Changing a nanobody against a Rieske domain-containing protein

The target, a Rieske domain-containing protein from Cytophagales: MEEIILFNNRVQLMEQVKERSIVTIAIGPKKYCLTRVGEDVFVFESKCPHFDHPMNDAKVSPLGKVTCTWHNYQFDLNHGKETENRCRSLKTRKAYWNPSGQLAVQL

The starting nanobody: QVQLQESGGGLVQAGGSLRLSCAASGNSVSSYNMGWYRQAPGKEREFVAAIYISGSTRYADSVKGRFTISRDNAKNTVYLQMNSLKPEDTAVYYCASSSGDYWGQGTQVTVSS

This is the structural model for those sequences.
Amino acid sequence: MEEIILFNNRVQLMEQVKERSIVTIAIGPKKYCLTRVGEDVFVFESKCPHFDHPMNDAKVSPLGKVTCTWHNYQFDLNHGKETENRCRSLKTRKAYWNPSGQLAVQL
Amino acid sequence: QVQLQESGGGLVQAGGSLRLSCAASGNSVSSYNMGWYRQAPGKEREFVAAIYISGSTRYADSVKGRFTISRDNAKNTVYLQMNSLKPEDTAVYYCASSSGDYWGQGTQVTVSS
Repeated sequence: MEEIILFNNRVQLMEQVKERSIVTIAIGPKKYCLTRVGEDVFVFESKCPHFDHPMNDAKVSPLGKVTCTWHNYQFDLNHGKETENRCRSLKTRKAYWNPSGQLAVQL
Repeated sequence: QVQLQESGGGLVQAGGSLRLSCAASGNSVSSYNMGWYRQAPGKEREFVAAIYISGSTRYADSVKGRFTISRDNAKNTVYLQMNSLKPEDTAVYYCASSSGDYWGQGTQVTVSS
């Protein structure tokens, strides 16, 4: 499997992604959203499972729930599960710190 | 569904300590991020502390160094140890989970000067 480097170190991550803000990243041919709560990083699909509303303007809670701004559907970023099971789960990608200290994801 | 029950609030003098408990049922406290929020009269609910699945913790700046969040997986319970309490800590404290969109009834903390 191919490893994609998202950020070179924790300092770069924290400078470019403010706490609970959302940035768009590319993983291969697809775009994803990335957010952080402290140093815990979450990567998720760019469109809400409910009606494909862009997730780049979503709200992230201190507990790691993301709320789509259109219909206020909420998803737990650890599992992607919608809090009332009203739609399919938000697709997530596992980001990790590799041995070189870089934040990475598998393609 | 997760059910959360807060306890341990009360009246305490400034500089004192309290430990709040949040007993969970329906879910394991180790399977979701858990946290505490508080709401003072006439103010919006604000974040206080979180403990994540990873075991890492986060605190609001106003409580950092004074409050400690922890969990006991065997008792399925989350705690908030509150030390060096100030009158500005007076609020109803709510336990929360990332697994659902509910709050318990909360537990009142009143810090007198």

The nanobody sits on a patch of strands and loops that includes the target's Val37, Pro62, Leu63, Lys65 and Asp76. All structures and binding outcomes here are computed, not measured. Numbering is sequential along each chain, not by an antibody scheme. Each variant is one change to the running best, initially the starting nanobody.

The binder's Gly35, in CDR1, only grazes the target's Leu63. What is your best estimate: does Gly35Lys strengthen, weaken or preserve binding?

Result: Weakens it greatly, by this estimate. No reliable bound arrangement emerges, perhaps because a long, charged side chain fits poorly beside leucine.

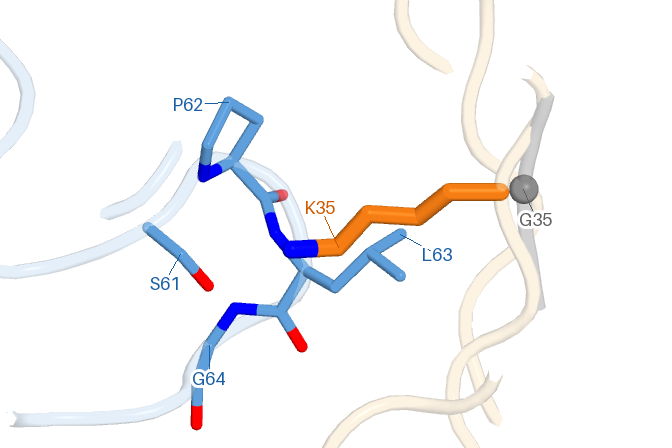
Gly35Lys overlaid on the earlier pose near the target's Pro62 and Leu63, with the old side chain gray, the new one orange and target residues blue. Each close-up shows one of several predicted models, with close polar atoms joined by dashes; the discussion ignores those that don't recur across predictions.

The binder's Met34, in CDR1, also brushes the target's Leu63. Is predicted binding preserved in the Met34Leu variant?

Result: No, it is sharply reduced, and the model cannot place the nanobody with confidence. So slight a contact does not explain this; methionine may support the loop from within.

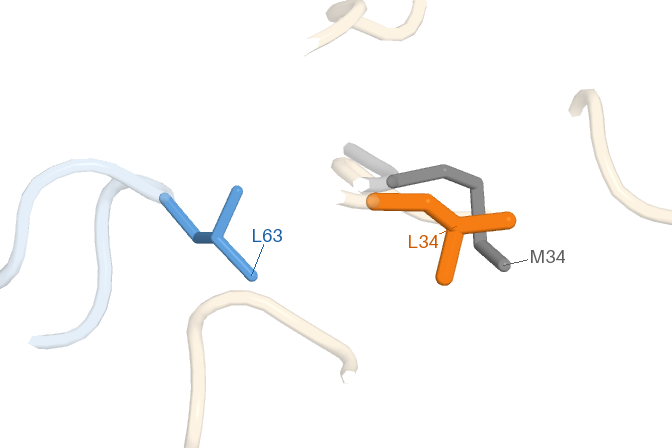
Met34Leu overlaid on the earlier pose, with the target's Leu63.

The binder's Ser98, in CDR3, rests against the target's Leu63 and hydrogen-bonds to its Asp76. Does Ser98Thr weaken or strengthen predicted binding?

Result: Weakens it severely, leaving no dependable pose. Threonine keeps a hydroxyl, so its extra methyl group may be too much for this spot.

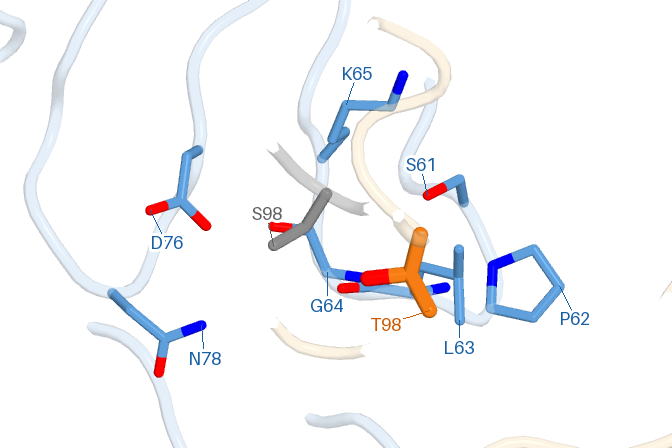
Ser98Thr overlaid on the earlier pose, with the target's Leu63 and Asp76.

The binder's Asn33, in CDR1, lies against the target's Leu63 and hydrogen-bonds to that residue's backbone and to Asn78. Would you estimate that Asn33Phe strengthens, weakens or preserves binding?

Result: Weakens it greatly, by this estimate, and the docking becomes uncertain. Phenylalanine's ring can supply neither hydrogen bond, a likely cause.

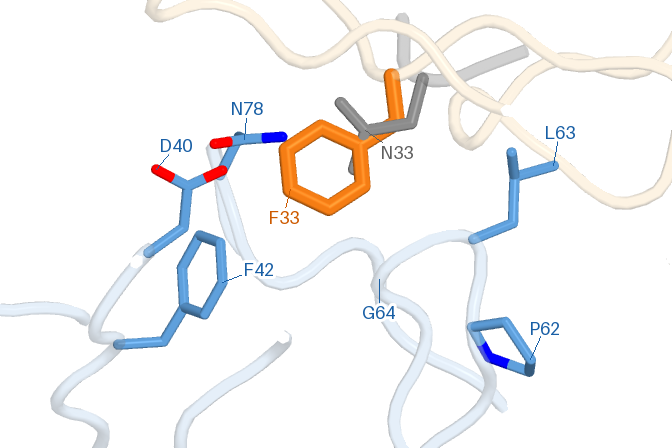
Asn33Phe, with the target's Leu63 and Asn78.

Is predicted binding preserved when Gly35Leu puts a hydrophobic side chain at the binder's light contact with the target's Leu63?

Result: No, it falls steeply, with no trustworthy complex. Leucine is uncharged and fails like lysine, which suggests a lack of room.

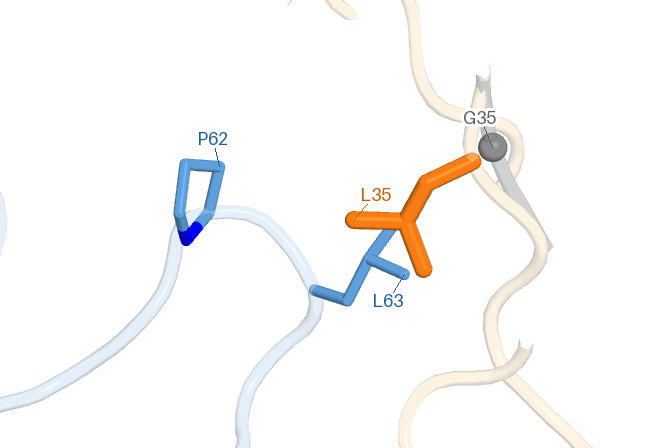
Gly35Leu overlaid on the earlier pose, with the target's Pro62 and Leu63.

Does Ser98Phe, replacing the binder's serine against the target's Leu63 and Asp76, weaken or strengthen predicted binding?

Result: Weakens it drastically, and no convincing pose is found. The ring probably crowds the site, and it offers the aspartate no hydroxyl.

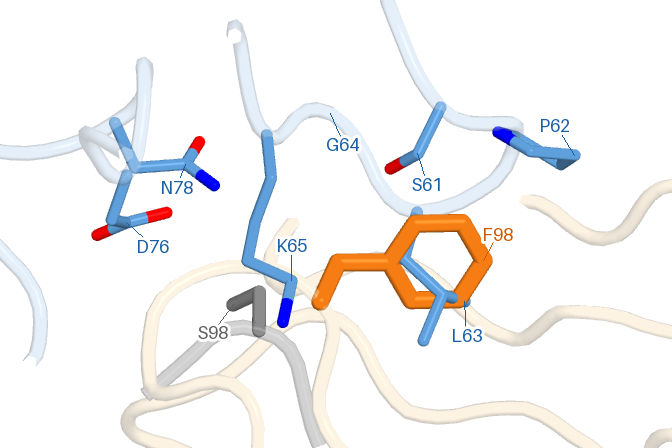
Ser98Phe overlaid on the earlier pose, with the target's Leu63, Lys65 and Asp76.

The binder's Tyr52, in CDR2, leans on the target's Val37 and hydrogen-bonds to the backbone of Pro62. By your estimate, does Tyr52Arg strengthen, weaken or preserve binding?

Result: Weakens it greatly, by this estimate; the nanobody has no clear placement. Flexible, charged arginine may be unable to combine packing and hydrogen bonding as a ring does.

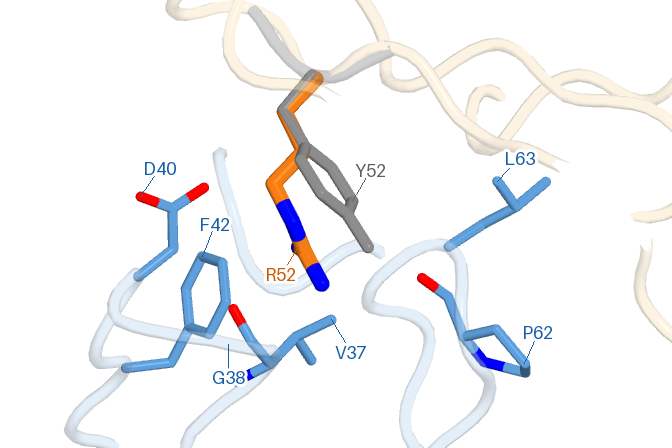
Tyr52Arg overlaid on the earlier pose, with the target's Val37 and Pro62.

Is predicted binding preserved with Gly35Arg, at the binder glycine that skims the target's Leu63?

Result: No, it is far lower, without a reliable pose. Another large side chain failing here is consistent with crowding.

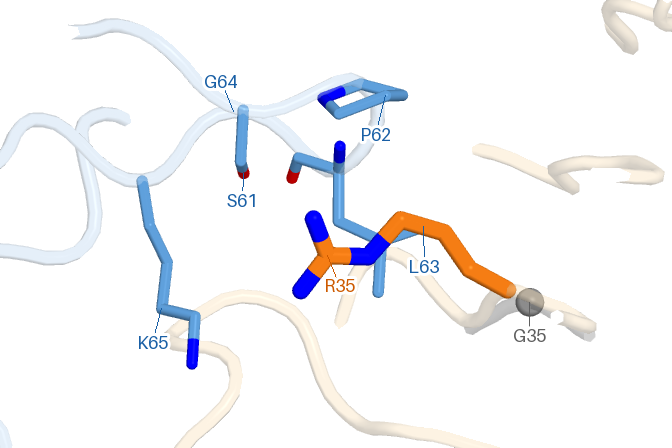
Gly35Arg overlaid on the earlier pose, with the target's Pro62, Leu63 and Gly64.

Does Gly35Ser, a small polar change at that same faint contact with the target's Leu63, weaken or strengthen predicted binding?

Result: Weakens it sharply, again with uncertain docking. Since even serine fails, the position may have no room for a side chain, or may need glycine's backbone freedom.

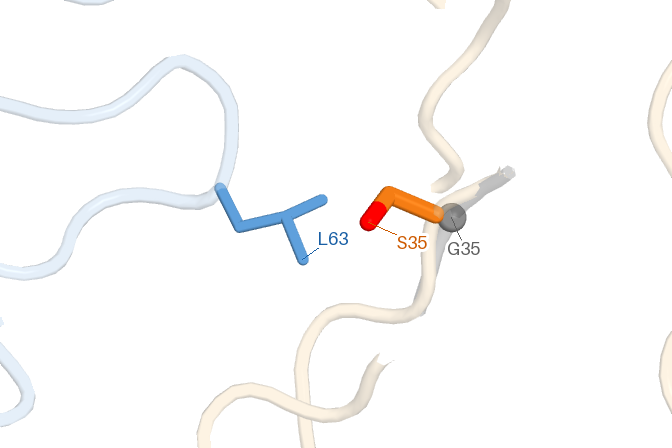
Gly35Ser overlaid on the earlier pose, with the target's Leu63.

Asn33Tyr replaces the binder residue that hydrogen-bonds to the target's Leu63 backbone and Asn78. Do you expect it to strengthen, weaken or preserve binding?

Result: Weakens it greatly, by this estimate, with no credible pose. Adding a hydroxyl does not rescue the ring, so a compact amide's geometry probably matters.

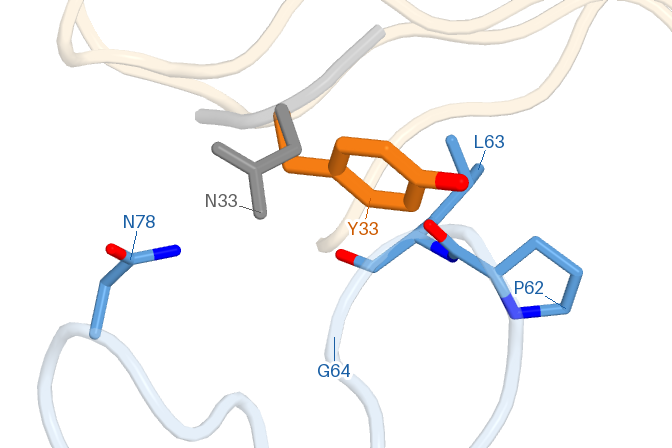
Asn33Tyr, with the target's Leu63 and Asn78.

The binder's Arg58, in CDR2, lies against the target's Glu19 and forms a salt bridge with it. Is predicted binding preserved in the Arg58Tyr variant?

Result: Preserved and improved, making this the running best. Tyrosine still rests on Glu19, though the salt bridge goes, as does the contact between the binder's Tyr32 and the target's Asp76. These contacts do not explain the gain; possibly an exposed salt bridge is worth less than a ring's packing.

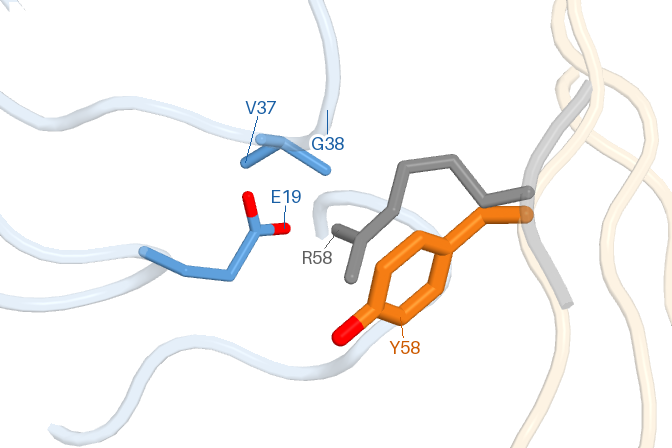
Arg58Tyr, with the target's Glu19, Val37 and Gly38.

Does Ser98Ile, at the binder serine that touches the target's Leu63 and bonds to Asp76, weaken or strengthen predicted binding?

Result: Weakens it severely, and the pose becomes unreliable. Threonine, phenylalanine and isoleucine are all larger than serine, so size is the likely common problem.

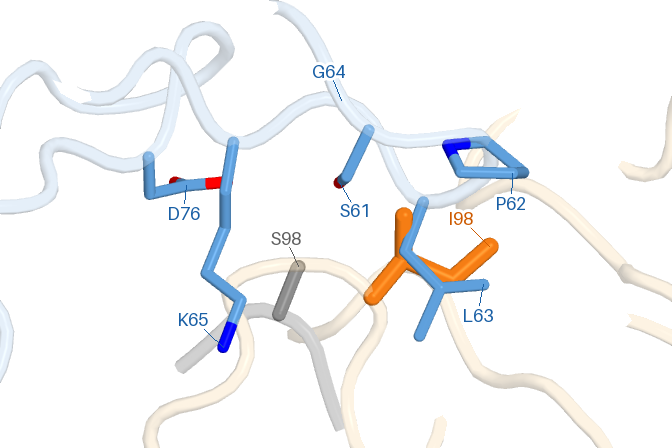
Ser98Ile overlaid on the earlier pose, with the target's Leu63 and Asp76.

The binder's Asp101, in CDR3, sits close to the target's Glu84, also negatively charged. What is your estimate: does Asp101Asn strengthen, weaken or preserve binding?

Result: Strengthens, by this estimate, and the change joins Tyr58 in the running best. Asparagine only brushes the target's Lys65, Gln74 and Thr83, so relief of charge repulsion is a plausible reason in this setting.

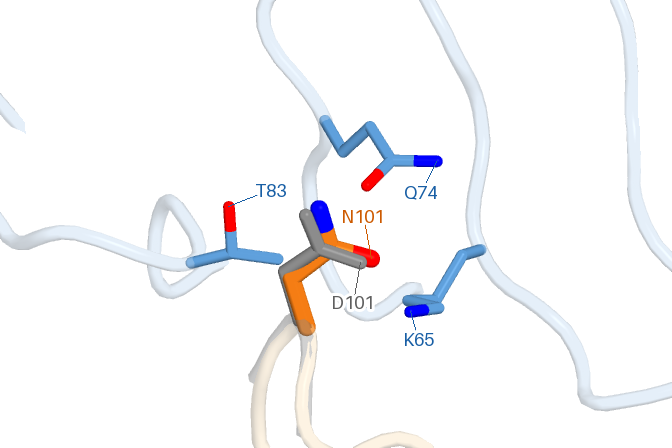
Asp101Asn, with the target's Lys65, Gln74 and Thr83.

In the running best, the binder's Tyr52 contacts the target's Val37 and Gly38 and hydrogen-bonds to the Pro62 backbone. Is predicted binding preserved with Tyr52His?

Result: Preserved and improved, so this change is also carried forward. Histidine keeps Val37 and the Pro62 bond, and exchanges Gly38 for the target's Asp40 and Phe42. Elsewhere, the binder's Ser54 bonds to Asp40, Asn33 bonds to Asn78 and Tyr32 regains Asp76, while Tyr58 leaves Glu19. A smaller ring may let CDR2 settle closer while keeping a shape that arginine lacks.

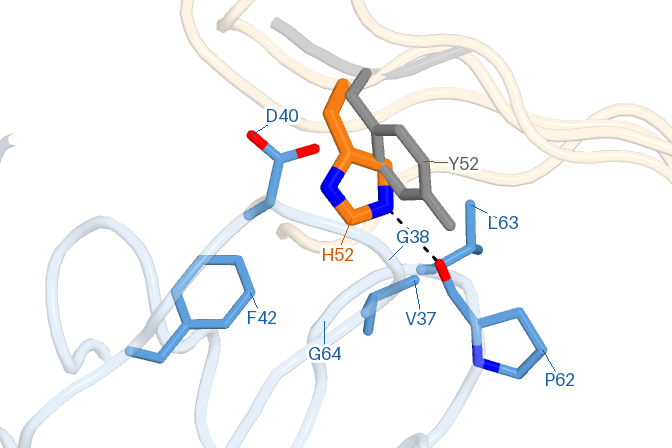
Tyr52His, with the target's Val37, Asp40, Phe42 and Pro62.

The binder's Tyr32, in CDR1, lies against the target's Asp76 and His79. Does Tyr32Val weaken or strengthen predicted binding?

Result: Weakens it, and tyrosine stays. Valine hardly reaches Asp76 and misses His79. The binder's His52 gains a hydrogen bond to the target's Asp40 but loses Phe42, and Ser54 and Ser56 lose their bonds to Asp40. The large ring probably helps steady the whole interface.

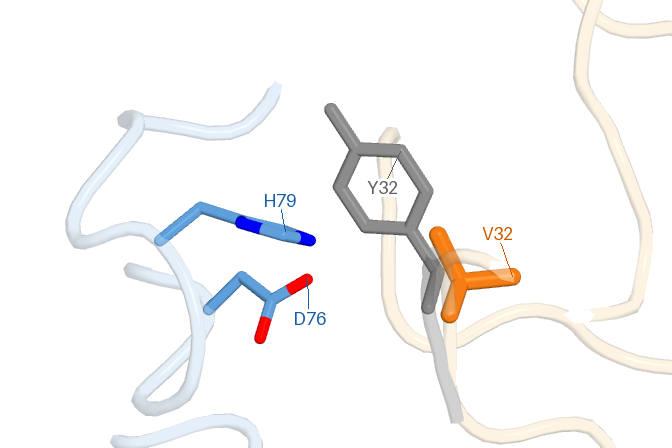
Tyr32Val, with the target's Asp76 and His79.

The binder's Ser56, in CDR2, hydrogen-bonds to the target's Asp40. Would you estimate that Ser56Ala strengthens, weakens or preserves binding?

Result: Roughly preserves it, by this estimate, and the running best is unchanged. Alanine makes no lasting contact, but the binder's His52 picks up a hydrogen bond to Asp40, which may compensate.

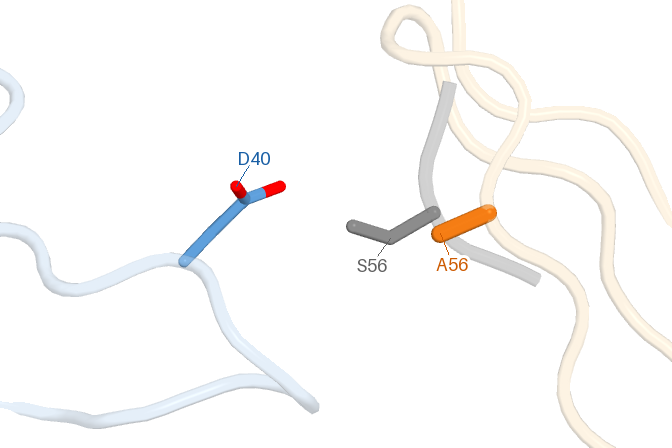
Ser56Ala, with the target's Asp40.

In the running best, the binder's Asn101 now hydrogen-bonds to the target's Lys65, Gln74 and Glu84. Is predicted binding preserved in the Asn101Asp variant?

Result: Yes, essentially preserved, and asparagine is retained. The bonds go and the like charge near Glu84 returns, so the contacts do not explain the tie. Asparagine's earlier advantage may depend on context, mattering less once His52 is present.

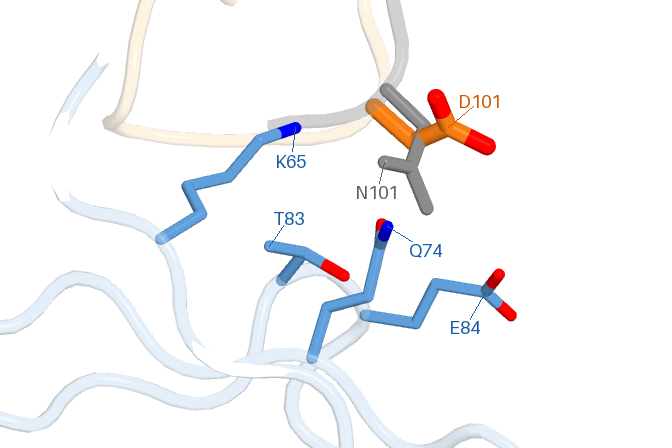
Asn101Asp, with the target's Lys65, Gln74 and Glu84.

The best design overall carries Arg58Tyr, Asp101Asn and Tyr52His. It has a confidently modelled interface and is predicted to bind far better than the start.

Its sequence: QVQLQESGGGLVQAGGSLRLSCAASGNSVSSYNMGWYRQAPGKEREFVAAIHISGSTYYADSVKGRFTISRDNAKNTVYLQMNSLKPEDTAVYYCASSSGNYWGQGTQVTVSS

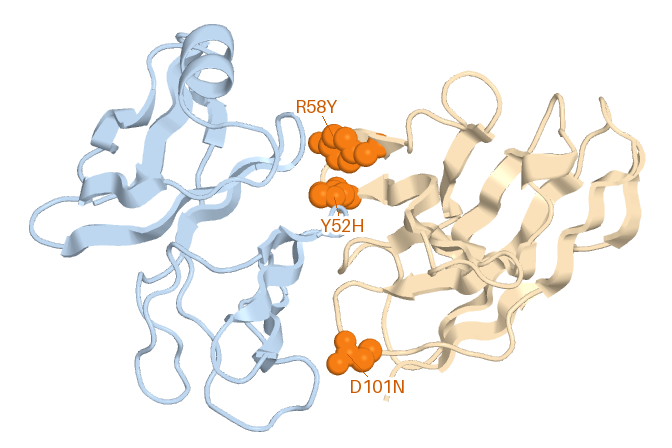
The whole final complex, with the target pale blue, the binder pale orange and side chains that differ from the start as orange spheres.

Around the target's Leu63, the predictions favor a close fit from small binder residues: Asn33 bonding to the Leu63 backbone and Asn78, Ser98 bonding to Asp76, and glycine at 35. Met34 is best kept, and Tyr32 supplies a broad ring against Asp76 and His79. The binder's framework Tyr37 and Phe47 cover Leu63 and Pro62, though neither is varied here.

Around the target's Val37 and Asp40, the predictions favor rings and hydrogen-bond donors. The binder's His52 lies against Val37, Asp40 and Phe42, while Tyr58 ends up packed against Val37, Gly38 and Asp40, bonding to the Val37 backbone and Asp40. Ser54 and Ser56 also bond to Asp40, though Ser56 appears dispensable. Near the target's Glu84, a neutral amide at binder position 101 is preferred in one setting and about equal to aspartate in another.

On these predictions, avoid side chains at binder position 35, added bulk at 98, aromatic rings at 33, leucine at 34, arginine at 52 and shrinking Tyr32 to valine.